# Binding the sheet and helix of a Pedobacter blue-light sensor

The site on this FAD-dependent blue-light sensor from Pedobacter poses a mixed chemical problem. Its strands and an adjoining helix offer nonpolar side chains interspersed with charged ones, so a binder must cover greasy surface without burying unpaired charges.

Target: MYRLIYTSIASAVMQPAELIEILKYSRDWNKAHYITGCLAYIEGNLDKVHQCRFIQVLEGPEEEVHDLFQNISKDSRHNGVTLIKRGQIETRHFESWEMGFEKMTLDGNATLQGFFRLDPQVLALHGNIHNNMMMDFMKSFYYYL

Starting minibinder: RLRKIFESVLEKYGGNPKALHIKVLKVSVLMGLPIEKLLDFDPNSPDFIEEIEKYIEEVVKNQ

Structures and binding effects here are all computed, not measured. Each mutant carries binder replacements and is compared with the template, the best design so far, initially this 63-residue start.

## Helix 2 and its flanks

The binder bearing K18E and M31Q is predicted to engage the target far less tightly than the template does. Lys18 forms a salt bridge with target Asp136, and Met31 rests against target Leu46. No reliable bound structure emerges, but glutamate could repel Asp136, and glutamine offers Leu46 a more polar partner.

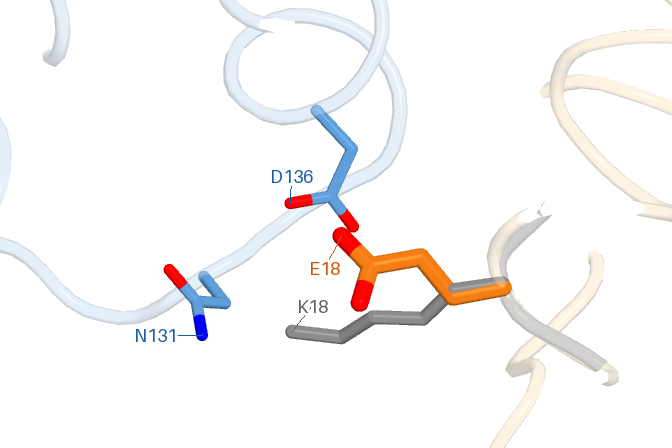
K18E overlaid on the template pose near target Asn131 and Asp136, with the old side chain gray, the new orange and target residues blue. Each close-up shows one of several predicted models, with close polar atoms joined by dashes; some don't hold up in repeat predictions, and the text doesn't count them.

Together, R1S, K26R, V29I and E36S sharply reduce predicted affinity. Lys26 lies against target Ile42, Phe137 and Phe141, pairs with Glu102 and hydrogen-bonds to Ser140. Val29 meets target Ile42 and Ile55, Glu36 touches Lys85, and Arg1 is peripheral. The mutant has no convincing placement; larger side chains at 26 and 29 may crowd the interface.

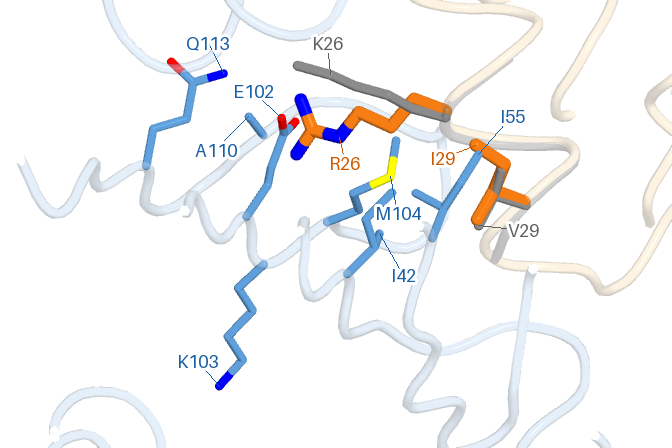
K26R and V29I overlaid on the template pose near target Ile42, Ile55 and Glu102.

Modelling places I5R, Y13A, V27L and L30Y far below the template. Ile5 covers target Leu46 and Leu106, Tyr13 hydrogen-bonds to the Leu145 backbone, and Val27 only grazes the target. Leu30 nestles among target Ile42, Gly44, Gln51 and Met104. With the binding mode unresolved, the charge at 5, lost hydroxyl at 13 and bulk at 30 are all suspects.

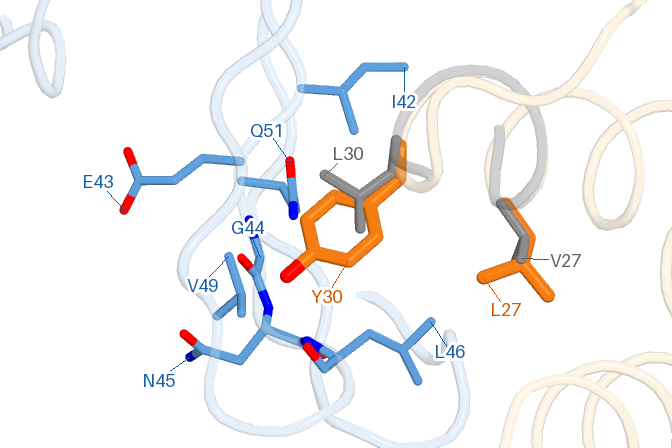
L30Y and V27L overlaid on the template pose near target Ile42, Gly44 and Gln51.

Under L25Y and E36D, predicted binding is much worse. Leu25 contacts target Met133 and Phe137, a nonpolar patch that may not accommodate tyrosine's ring and hydroxyl. Aspartate keeps Glu36's charge but has less reach toward target Lys85. No dependable complex is available to separate these effects.

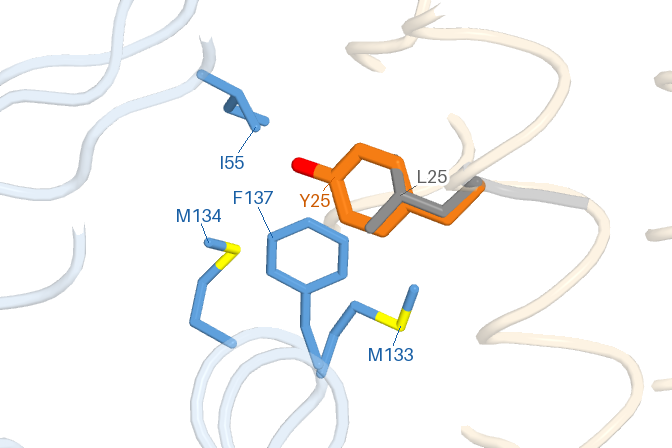
L25Y overlaid on the template pose near target Met133 and Phe137.

The mutant carrying L2F, I5V, I22Y and L25I is expected to bind far more weakly. Leu2 has no lasting contact, and valine shortens Ile5. Ile22 sits against target Asp136, Phe137, Ser140 and Leu145, beside Leu25. The mutant finds no clear position, perhaps because enlarging 22 and shifting the branch at 25 spoils their fit against the target helix.

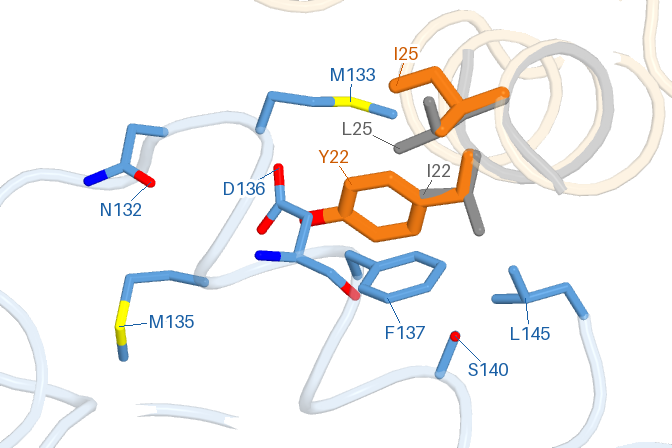
I22Y and L25I overlaid on the template pose near target Met133, Phe137 and Ser140.

## The Leu30 site and the target helix

Combining Y13S, K23G, L30F and I35V reduces predicted affinity. Ser13 loses target Leu145, Gly23 loses the salt bridge to Glu102, and Val35 keeps Ile84. Phe30 retains the backbone hydrogen bond to target Arg53 but leaves Ile42 and Met104 for Asn45 and Leu106. The binder shifts, gaining contacts through Lys12 and Pro43 while Ile5, Ile22 and Leu25 lose some. The ring may fit poorly where leucine sits.

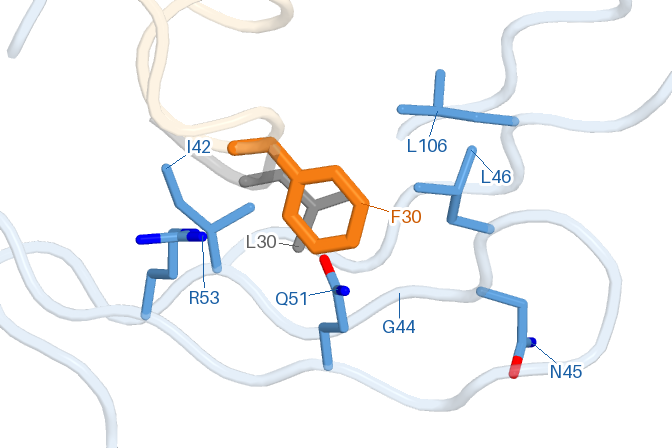
L30F beside target Gly44, Asn45, Gln51 and Leu106.

I22Y with V27I ranks far below the template in predicted binding. Val27 merely brushes target Met104 and Gly108, whereas Ile22 is closely surrounded. No trustworthy complex forms, and this second setback involving Tyr22 suggests too little room for its ring.

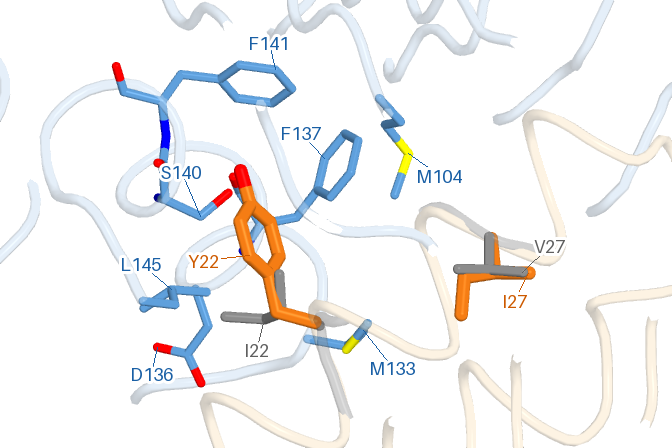
I22Y and V27I overlaid on the template pose near target Met104, Phe137 and Ser140.

With Y13L and L30S, modelled binding is much poorer. Leucine cannot make Tyr13's hydrogen bond to target Leu145, and serine would leave Ile42 and Met104 less covered. Either loss could explain why no credible binding mode appears.

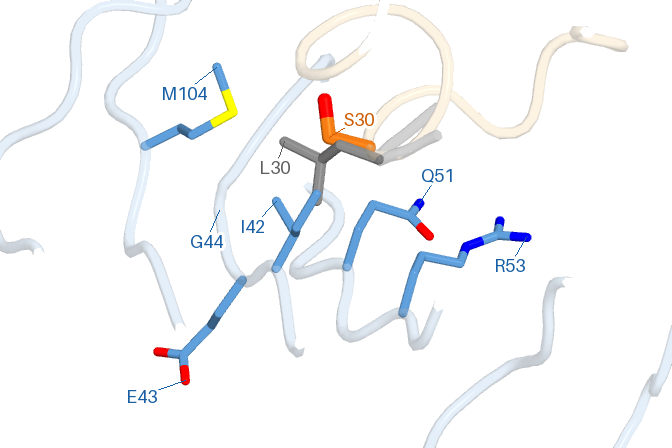
L30S overlaid on the template pose near target Ile42, Gln51 and Met104.

The binder bearing H21Q and E53K is predicted to hold the target more tightly. Gln21 touches target Met133 just as His21 does, and binder position 53, in helix 4, has no persistent contact before or after. The contacts do not explain the gain. Both replacements enter the template.

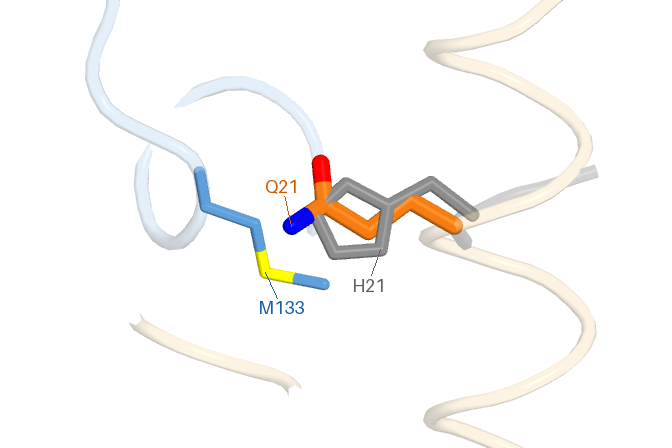
H21Q beside target Met133.

## The rim and the target loops

The set K12N, K18I, I22L and V27W greatly reduces predicted affinity. Lys12 hydrogen-bonds to target Asn109, which shorter asparagine may not reach, and Ile18 cannot pair with Asp136. Leu22 reshapes a central contact, while Trp27 adds bulk near target Met104. The mutant's placement is uncertain, and no single cause stands out.

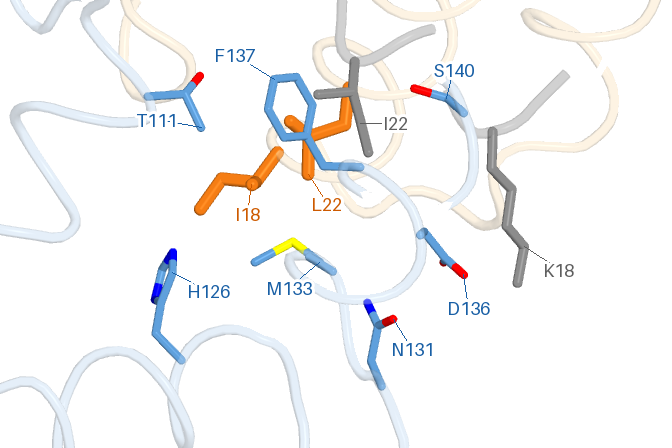
I22L and K18I overlaid on the template pose near target Asp136, Phe137 and Ser140.

Prediction puts R1S, S8K, Q21H and M31K well beneath the template. None of the new side chains keeps a steady hold on the target. Position 21 loses target Met133, position 31 loses Leu46, and the faint contacts at 1 and 8 vanish. Binder Ile5 and Leu39 also lose contacts, suggesting a broader loosening.

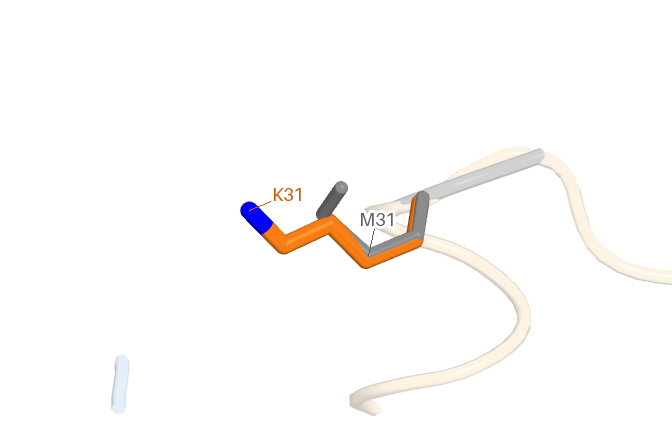
M31K with the old binder overlaid on the new pose, where no target residue is close enough to draw.

Under R1S, L20A, V27I and M31R, predicted binding is better. Arg31 preserves methionine's contact with target Leu46 and adds a salt bridge to Asp47. Ile27 now rests against target Met104 and Gly108. Ser1 remains marginal, position 20 stays off the interface, and Leu39 loses target Lys85. The new contacts plausibly supply the gain, though neither is isolated. Lys31 made no such bridge in the preceding mutant, so charge alone may not suffice. All four replacements join the template.

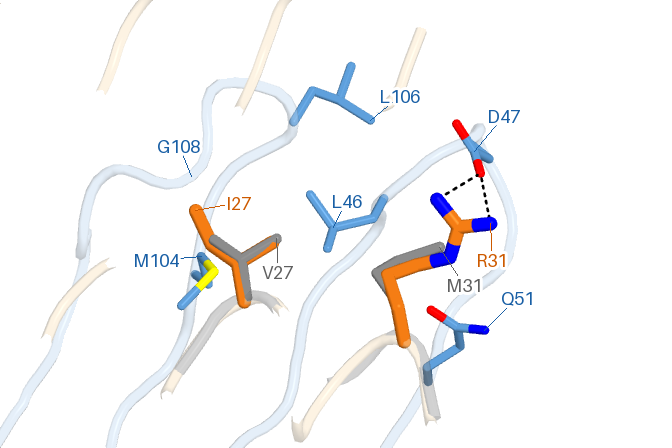
M31R and V27I beside target Leu46, Asp47, Met104 and Gly108.

## Along helix 2

The binder with K12Y, K23R, L25I and L30I is expected to engage the target far less tightly. In this template Lys12 skims target Asn109 and Lys23 leans on Leu145, while Leu25 and Leu30 cover nonpolar patches. No reliable complex results. Isoleucine branches closer to the backbone than leucine, so it may fill those patches poorly despite similar chemistry.

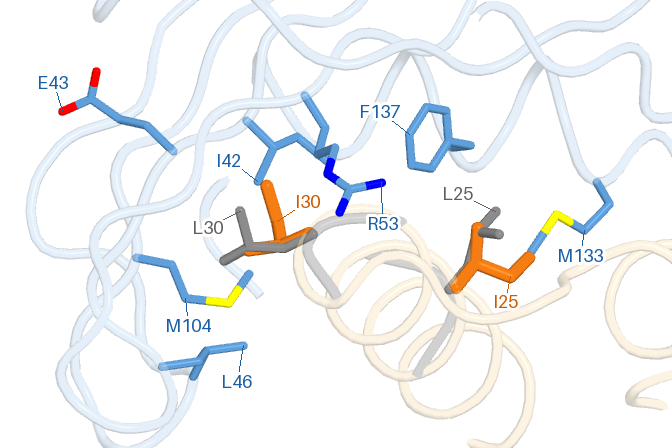
L30I and L25I overlaid on the template pose near target Ile42, Met104, Met133 and Phe137.

Together, L2A, K18E, I22A and L30E cut predicted affinity steeply. Leu2 lies off the interface, but Glu18 would face target Asp136, Ala22 would uncover Phe137, and Glu30 would put charge against Ile42 and Met104. Any of these might account for the unresolved binding mode.

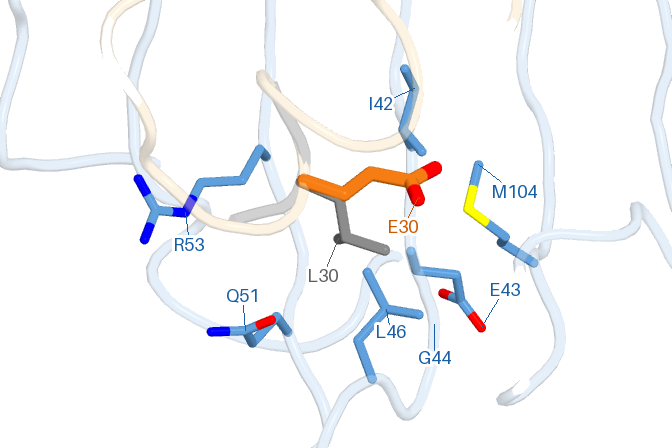
L30E overlaid on the template pose near target Ile42, Glu43 and Met104.

Modelling ranks K18R, A19P, V29A and R31Q far below the template. Arg18 keeps the charge that suits target Asp136, but proline at the marginal position 19 may distort helix 2. Ala29 offers less surface to target Ile42 and Ile55, and Gln31 cannot form the Asp47 salt bridge. Without a dependable structure, the blame cannot be divided.

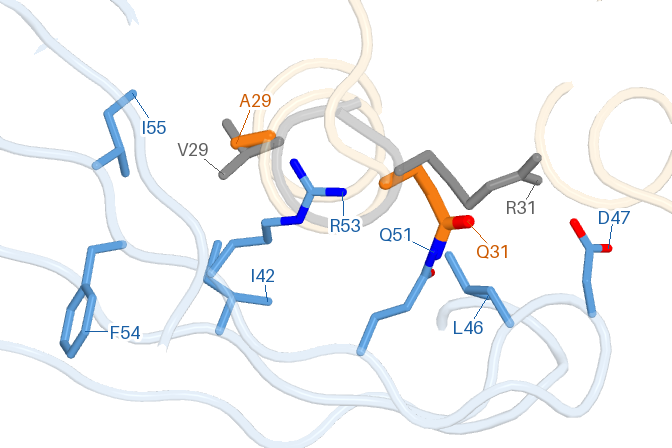
V29A and R31Q overlaid on the template pose near target Ile42, Asp47 and Ile55.

Under Y13W and K23L, predicted binding is far worse. Both positions give up target Leu145: Trp13 finds no steady partner, and Leu23 meets Leu118 instead. Binder Ile22, Lys26 and Ile27 lose target Ser140, Ile42 and Met104, respectively, suggesting that the disturbance spreads along helix 2.

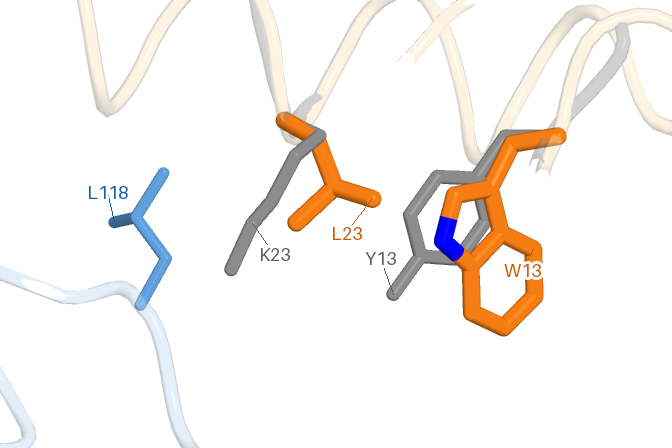
K23L and Y13W near target Leu118, with the old binder overlaid on the new pose.

## What the interface asks for

The best design carries R1S, L20A, H21Q, V27I, M31R and E53K. It ranks far above the start in predicted binding, with a confidently modelled interface.

Final design: SLRKIFESVLEKYGGNPKAAQIKVLKISVLRGLPIEKLLDFDPNSPDFIEEIKKYIEEVVKNQ

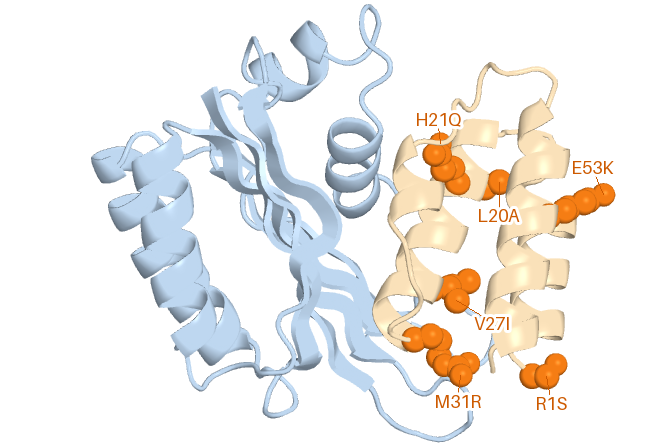
The final complex, with the target pale blue, the binder pale orange and side chains differing from the start as orange spheres.

The predictions favor closely fitted aliphatic side chains on binder helix 2: Ile22 and Leu25 against target Phe137, Ile27 against Met104, Val29 against Ile42 and Ile55, and Leu30 between Ile42 and Met104. They also favor long, positive side chains opposite the target's acids, with Lys18 at Asp136, Lys26 at Glu102 and Arg31 at Asp47. At the edges, binder Tyr13 hydrogen-bonds to target Leu145, Gln21 touches Met133, and Asp40 pairs with Lys85.

They argue against aromatics at 22, 25 or 30, acids at 18 or 30, shrinking the central side chains, and replacing Tyr13. Every mutant combines replacements, so these preferences remain inferences about individual positions.